The surface covered by this binder was a stretch of β-strands and adjoining loops on PaaI, a bacterial acyl-coenzyme A thioesterase, where small hydrophobic side chains lay among charged ones. The binder was a nanobody, numbered here sequentially along its chain, as is the target. All the structures and outcomes I will describe come from computation, and no affinity was measured.

The target: MMASSRANLEFLKRYFARDVFAESCGIELVEASNGTATAVVRIEERHLNGIGIVHGGLLFTLADMAFAAAAHTRGHVSVSVSSTISYIKAGRGKTLLAKAREIARNRRLATYAVDLVDETGEVIAAFQGLAYVKNDPLPDLGE

The starting nanobody: QVQLQESGGGLVQAGGSLRLSCAASGNTSSLYLMGWYRQAPGKEREFVAAIDRSGEEHYADSVKGRFTISRDNAKNTVYLQMNSLKPEDTAVYYCASTTFTYWGQGTQVTVSS

Co-folded model of the target and the binder:
């Protein structure tokens, strides 16, 4: 159902718009439904480290956004418990994407894998996150 | 599920042009970045070009200035205009989507000298 998928993405875009850090990085959520999410960033000079490749902190933040969005597609407030990133290849792409998918969940814990790729499909990093699922449903954001 | 269908391949003389099309159907809401790869016999599949939903284009160095990627979001279709073709462009060309989860079956391009 198109409306259900769009409502999840549009709601989560509004919900995570309050994450000023991710916004300042230029990170955009472009897909979110049913335990999956995709976040994207266009790389600018300000995202590079001292040797001219994509900063590891930017990659972590991109993956963290996709992870958080995927966890929240299930309708409850979730918080990060732990996250690990492995940097596999130097980030030299112009557009980077992080795609999160749910590995498993129970009432209290949910775990996600996130692949980070560049515009050519090359995997540059791998991320895994563990979320604690709170009893609180996602809030009504109003207008 | 997304299905990708390529068309437009064929035989062309060196210096000639071809235009490939990739039509997407199914749940197309996941199609942020779409692109083209190619594979010549006995070689690894290599990136050719990609275009995102906003229209930003990316090209492999080997095709810059000769190939142009474009996108018609209303038709969920991506095009690859290939000009100044060389025999080394001979390959099966594949359409692929966001994080390269979905692939088409491929279309043959053969450039004769």
């Amino acid at each position: 159902m198109m409306a259900s998928s769009r409502a999840n993405l549009e709601f989560l875009k509004r919900y995570f718009a309050r994450d000023v850090f991710a916004e300042s990085c230029g990170i955009e959520l472009v897909e979110a439904s049913n335990g999956t999410a995709t976040a994207v960033v266009r790389i600018e000079e300000r995202h590079l480290n001292g040797i001219g490749i994509v900063h590891g902190g930017l990659l972590f933040t991109l993956a963290d956004m996709a992870f958080a969005a995927a966890a929240h597609t299930r309708g409850h407030v979730s918080v990060s418990v732990s996250s690990t990133i492995s940097y596999i290849k130097a980030g030299r792409g112009k557009t980077l994407l992080a795609k999160a998918r749910e590995i498993a969940r129970n009432r209290r814990l949910a775990t996600y894998a996130v692949d980070l790729v560049d515009e050519t499909g090359e995997v540059i990093a791998a991320f895994q996150g563990l979320a604690y699922v709170k009893n609180d449903p996602l809030p009504d954001l109003g207008e | 599920q997304v299905q990708l269908q390529e068309s437009g391949g064929g035989l062309v003389q060196a210096g000639g042009s071809l235009r490939l099309s990739c039509a997407a159907s199914g749940n197309t809401s996941s199609l942020y970045l779409m692109g083209w790869y190619r594979q010549a016999p006995g070689k690894e599949r290599e990136f050719v070009a990609a275009i995102d939903r906003s229209g930003e284009e990316h090209y492999a160095d080997s095709v810059k200035g000769r190939f142009t990627i474009s996108r018609d979001n209303a038709k969920n279709t991506v095009y690859l205009q290939m000009n100044s073709l060389k025999p080394e462009d001979t390959a099966v060309y594949y359409c692929a989507s966001t994080t390269f989860t979905y692939w088409g079956q491929g279309t043959q391009v053969t450039v004769s000298s």

At the outset, the binder's CDR1 lay against target Val30, Val40 and Glu119, while CDR2 met Arg42, Lys94, Thr95 and Glu119. CDR3 reached Lys99, Val117, Thr120 and Gly121, and framework residues Tyr37 and Phe47 also touched target Thr120. Each variant carried substitutions in the binder and was compared with the best design so far, the incumbent.

## Variant 1: Ser54Gly

In the model, Ser54Gly appeared to leave the binder no better or worse at binding the target. This CDR2 serine had hydrogen-bonded to target Arg42, which glycine hardly reached, while binder Leu33 picked up contact with target Leu97. The hydrogen bond seemed dispensable, perhaps because the binder's Asp52 and Glu56 already paired with that arginine. The starting design stayed.

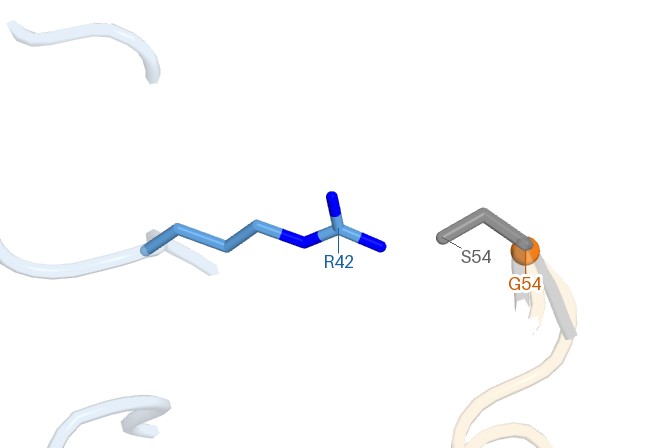
Ser54Gly beside target Arg42, with the old side chain in gray, the new in orange and target residues in blue. Each close-up shows one of several predicted models, with close polar atoms joined by dashes; a bond that most other predictions lack is treated as absent in the text.

## Variant 2: Tyr32Ala

With Tyr32Ala swapped in, the nanobody ended up a far weaker predicted binder. The CDR1 tyrosine had rested on target Val30 and Val40, and with alanine there the model could not place the binder reliably. A methyl group presumably covered too little of that hydrophobic patch, and the tyrosine was kept.

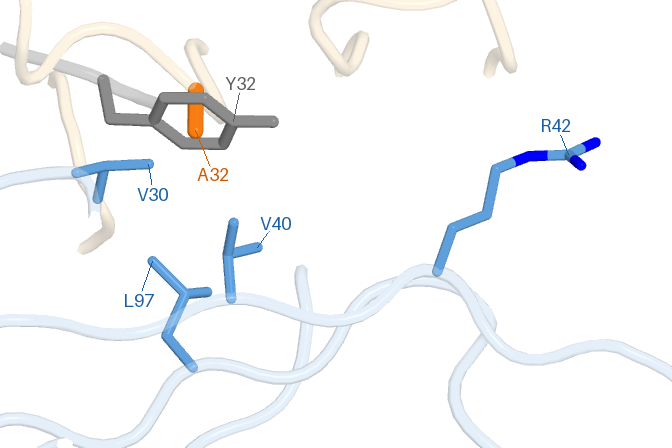
Tyr32Ala with target Val30, Val40, Arg42 and Leu97.

## Variant 3: His58Tyr

Against the target, the His58Tyr variant was predicted to perform on par with the incumbent. In CDR2, histidine had lain against target Lys94 and Glu119 and hydrogen-bonded to Thr95. Tyrosine preserved all of that and added a hydrogen bond to Arg42. An exposed hydrogen bond must compete with water, which may be why it brought no clear gain. The substitution was not adopted.

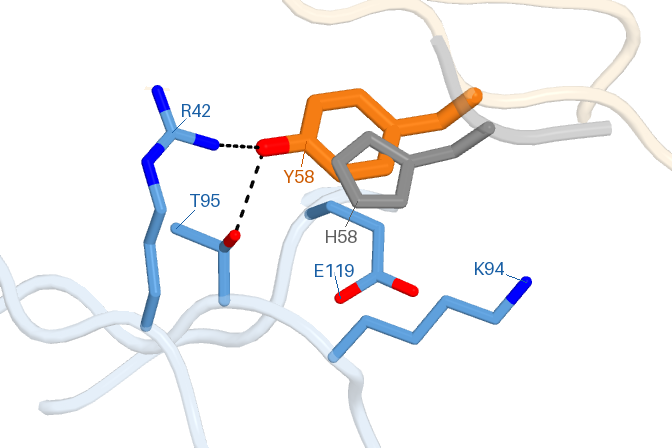
His58Tyr among target Arg42, Lys94, Thr95 and Glu119.

## Variant 4: Tyr32Asn

When Tyr32Asn went ahead, the incumbent remained by far the better predicted binder. No dependable binding arrangement emerged. Asparagine is short and polar, a poor substitute for a ring lying across target Val30 and Val40. Together with the alanine result, this suggested a need for a broad nonpolar face here.

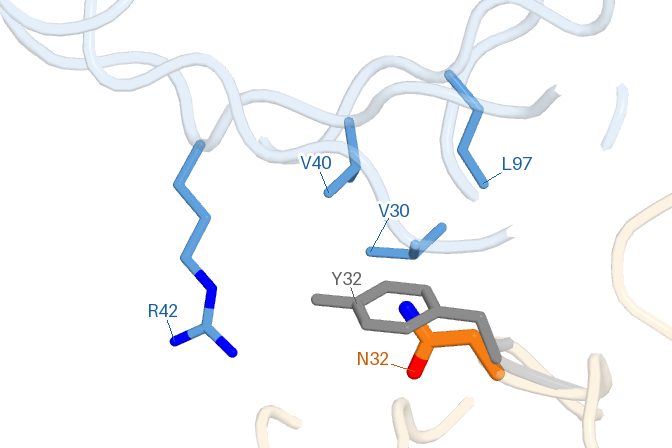
Tyr32Asn, laid onto the earlier design's pose, with target Val30, Val40, Arg42 and Leu97.

## Variant 5: Leu33Pro

The Leu33Pro variant was predicted to be a much worse binder than the incumbent. Leucine had touched target Glu119, whereas the proline variant had no trustworthy placement. Proline restricts the backbone and lacks an amide hydrogen, so it may have distorted CDR1 right beside Tyr32. Leucine stayed.

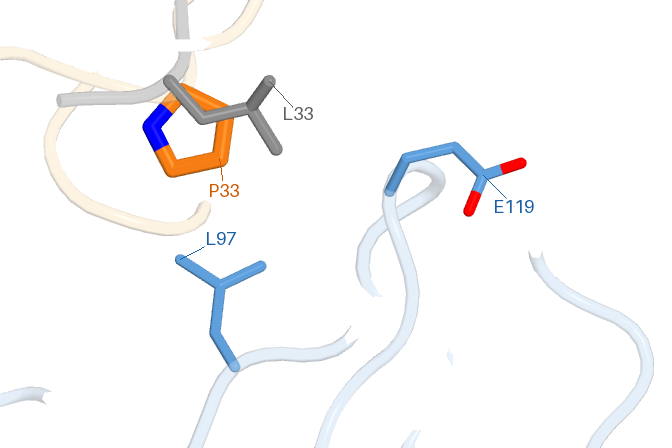
Leu33Pro, superimposed on the earlier design's pose, near target Leu97 and Glu119.

## Variant 6: Ser30Leu

In the model, Ser30Leu left binding about where it had been. The CDR1 serine had only grazed target Glu31, and leucine settled against it. A hydrophobic side chain probably gained little from a charged neighbor, and the starting design remained the incumbent.

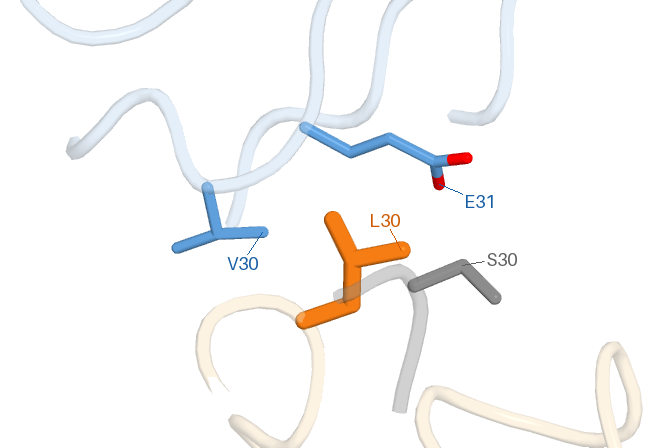
Ser30Leu next to target Val30 and Glu31.

## Variant 7: Ser54Gly/Glu56Tyr/Thr101Asp

Swapping in Ser54Gly/Glu56Tyr/Thr101Asp gave a far stronger predicted binder, which became the incumbent. In CDR2, Gly54 again gave up the hydrogen bond to target Arg42, and Tyr56 lay against that arginine in place of the glutamate's salt bridge. In CDR3, Asp101 formed a salt bridge with target Lys99, which threonine had scarcely reached. Binder Thr99 lost touch with target Val117.

An aromatic ring suits arginine's flat guanidinium group, and aspartate complements lysine. Since Ser54Gly alone had been neutral, the gain probably involved one or both of its companions, but their shares could not be separated.

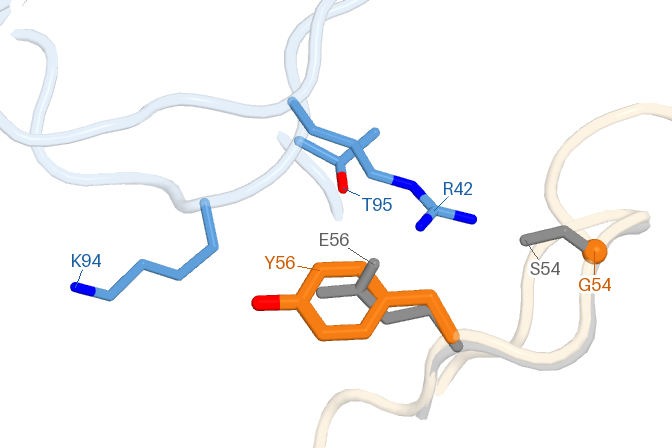
Glu56Tyr and Ser54Gly with target Arg42, Lys94 and Thr95.

## Variant 8: Ser30Arg/Arg53Met/Thr99Tyr

The Ser30Arg/Arg53Met/Thr99Tyr variant performed worse than the incumbent in the predictions and was dropped. Arg30 made a salt bridge with target Glu31, while Met53 lost the arginine's faint contact with Val30. In CDR3, Tyr99 lay on target Thr38 and Leu97, where threonine had leaned on Lys99. Binder His58 also moved against target Thr95. These contacts looked reasonable and did not explain the loss.

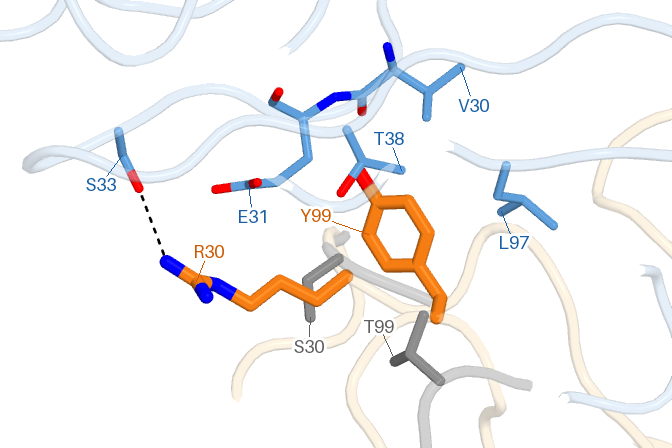
Thr99Tyr and Ser30Arg, with the old binder laid onto the new pose, near target Val30, Glu31, Ser33, Thr38 and Leu97.

## Variant 9: Arg53Ile/Glu57Thr/His58Ser/Thr98Ile

Once Arg53Ile/Glu57Thr/His58Ser/Thr98Ile went in, the incumbent was outperformed in predicted binding and replaced. In CDR2, Ile53 made no lasting contact, but Thr57 formed a backbone hydrogen bond with target Lys94, where glutamate had been unengaged. Ser58 stayed against Lys94 and Glu119, trading histidine's hydrogen bond to Thr95 for one to Glu119. In CDR3, Ile98 kept threonine's contact with Glu119 and added packing on Leu97 and a backbone hydrogen bond to Lys99.

The whole binder shifted. Its Tyr32 gained a hydrogen bond to target Glu28, its Ala50 met Glu119, and its Tyr37 switched from the backbone of Thr120 to that of Glu119. Binder Leu33 left target Glu119, and binder Thr99 eased off target Lys99. A smaller residue at 58 and a more hydrophobic one at 98 may have allowed a closer fit, though no substitution was tested alone.

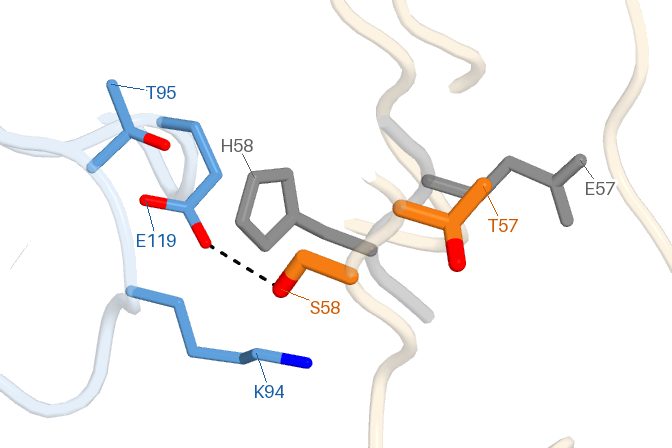
His58Ser and Glu57Thr beside target Lys94, Thr95 and Glu119.

## Variant 10: Phe100Tyr

The Phe100Tyr variant was a worse predicted binder than the incumbent. Both rings at this CDR3 position rested on target Glu31, so the contacts offered no explanation. Possibly the added hydroxyl lost water without finding a partner. Phenylalanine stayed.

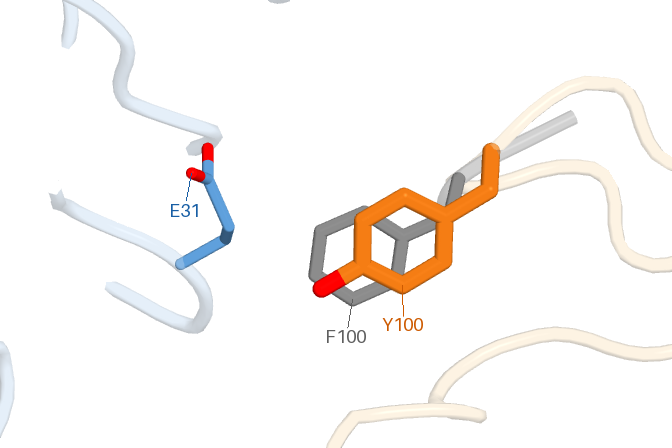
Phe100Tyr against target Glu31.

## Variant 11: Ser58Arg

In the model, Ser58Arg appeared to leave the binder worse at binding the target, and serine was retained. Arginine replaced the hydrogen bond to target Glu119 with a salt bridge and reached Thr120, but lost Lys94. The binder's Phe47 and Ala50 came off Glu119, and its Tyr37 returned to the Thr120 backbone. Binder Leu33 regained Glu119, and Asp52 hydrogen-bonded to target Thr95. Histidine and tyrosine had been equivalent in the earlier pose, but in this one a long side chain seemed to disturb the fit around Glu119.

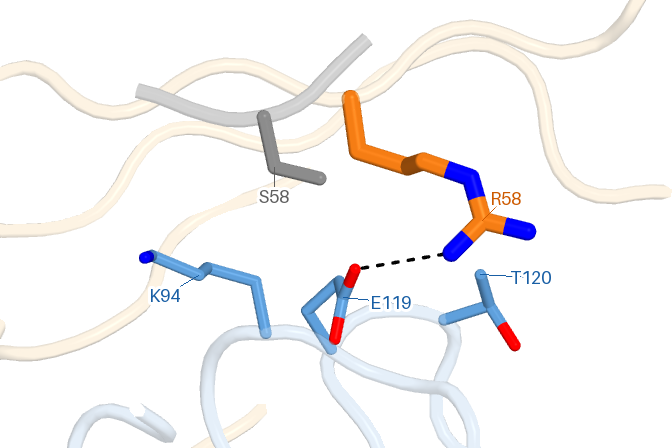
Ser58Arg with target Lys94, Glu119 and Thr120.

## Variant 12: Ala50His/Tyr56Glu/Thr57Asp/Thr99Gln

With Ala50His/Tyr56Glu/Thr57Asp/Thr99Gln swapped in, the nanobody became a far weaker predicted binder and was set aside. Previously, Ala50 had touched target Glu119, Tyr56 had covered Arg42 and Lys94, Thr57 had made its backbone bond with Lys94, and Thr99 had been only loosely engaged. Now the model settled on no convincing complex. Crowding at 50 and loss of the ring at 56 were plausible causes, but neither was isolated.

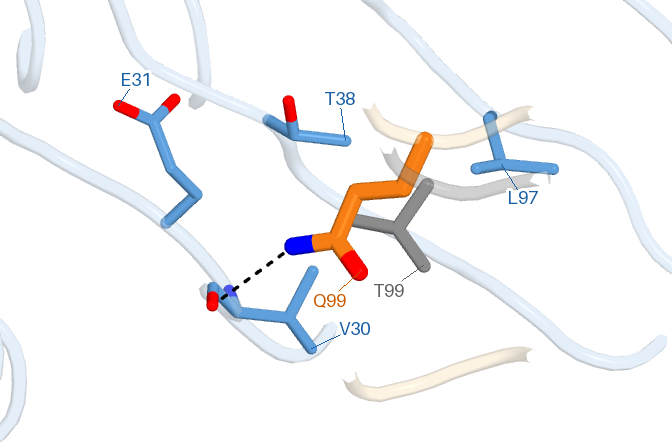
Thr99Gln near target Val30, Glu31, Thr38 and Leu97.

## Variant 13: Thr99Val

Against the target, the Thr99Val variant was predicted to perform better than the incumbent, and took its place. Threonine had merely brushed target Val30, Thr38, Leu97 and Lys99. Valine packed against Val30 and Thr38 and made a backbone hydrogen bond with Lys99, while binder Ser29 gained contact with target Glu31. Valine has nearly threonine's shape, with a methyl for the hydroxyl, so this largely nonpolar spot apparently preferred a compact hydrophobic group.

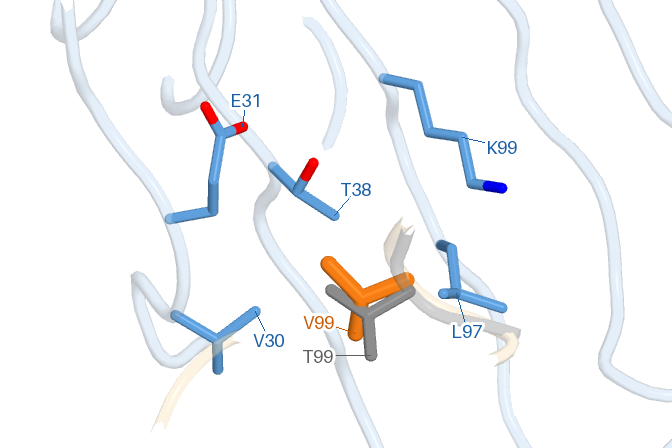
Thr99Val among target Val30, Glu31, Thr38, Leu97 and Lys99.

## Variant 14: Ser29Thr/Asp52Tyr/Thr57Asp

When Ser29Thr/Asp52Tyr/Thr57Asp went ahead, the incumbent stayed much the better predicted binder. In CDR1, Thr29 lost serine's hydrogen bond to the target Val30 backbone and its contact with Glu31. In CDR2, Tyr52 lay against Arg42 and hydrogen-bonded to Glu28, at the cost of aspartate's salt bridge, and Asp57 lost the backbone bond with Lys94. Binder Ser58 also came off target Glu119, though Leu33 reached Thr95. Any of these losses could have mattered.

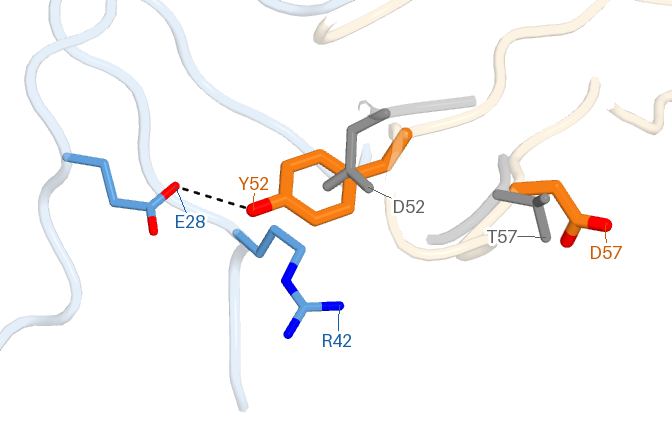
Asp52Tyr and Thr57Asp with target Glu28 and Arg42.

## Variant 15: Ser58Arg/Val99Gln/Asp101Glu

The Ser58Arg/Val99Gln/Asp101Glu variant was a far worse predicted binder than the incumbent and was not kept. Arg58 again paired with target Glu119 and lost Lys94. Glu101 made a salt bridge with target Lys99, from which Asp101 had by then drifted. Gln99, however, gave up valine's packing and backbone bond, and the binder's Ser29 and Tyr32 lost their hydrogen bonds to the target. Ser58Arg had already been unfavorable alone, and a longer, polar residue at 99 probably added to the cost.

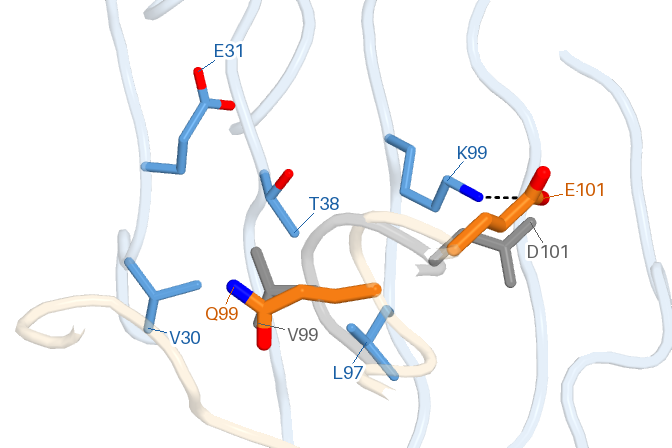
Val99Gln and Asp101Glu near target Val30, Glu31, Thr38, Leu97 and Lys99.

## What the target asked of a binder

The best design was variant 13, carrying Arg53Ile/Ser54Gly/Glu56Tyr/Glu57Thr/His58Ser/Thr98Ile/Thr99Val/Thr101Asp. It was predicted to bind far better than the start, with a confidently modelled interface.

Its sequence: QVQLQESGGGLVQAGGSLRLSCAASGNTSSLYLMGWYRQAPGKEREFVAAIDIGGYTSYADSVKGRFTISRDNAKNTVYLQMNSLKPEDTAVYYCASIVFDYWGQGTQVTVSS

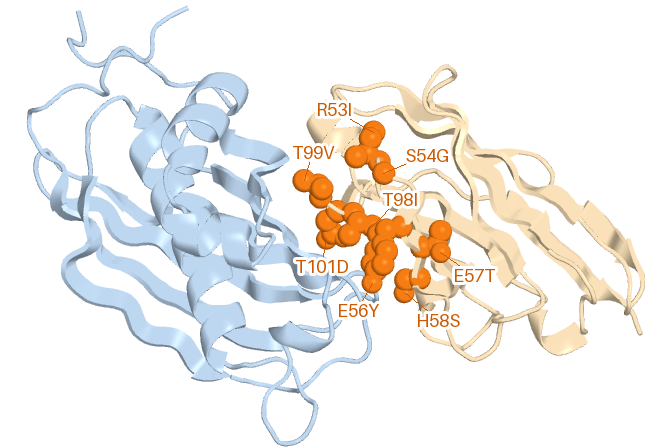
The final complex, with the target in pale blue, the binder in pale orange and side chains that differ from the start as orange spheres.

The predictions favored hydrophobic cover for the target's strands: binder Tyr32 over Val30 and Val40, a compact Val99 against Val30 and Thr38, Leu33 and Ile98 on Leu97, and Phe100 against Glu31. Along the loops, they favored a design with binder Asp52 and Tyr56 at target Arg42, Thr57 at Lys94, and small Ala50 and Ser58 beside Glu119, which framework Tyr37 and Phe47 also held. Single substitutions supported binder positions 32, 33, 58, 99 and 100, while the case for the others rested on grouped changes or contacts.

The predictions argued against alanine or asparagine at binder position 32, proline at 33, arginine at 58 and tyrosine at 100, and less directly against larger residues at 99 or aspartate at 57. New salt bridges appeared in weaker predicted binders as well as a stronger one, so the model gave no reason to pursue one at the expense of close packing and backbone hydrogen bonds.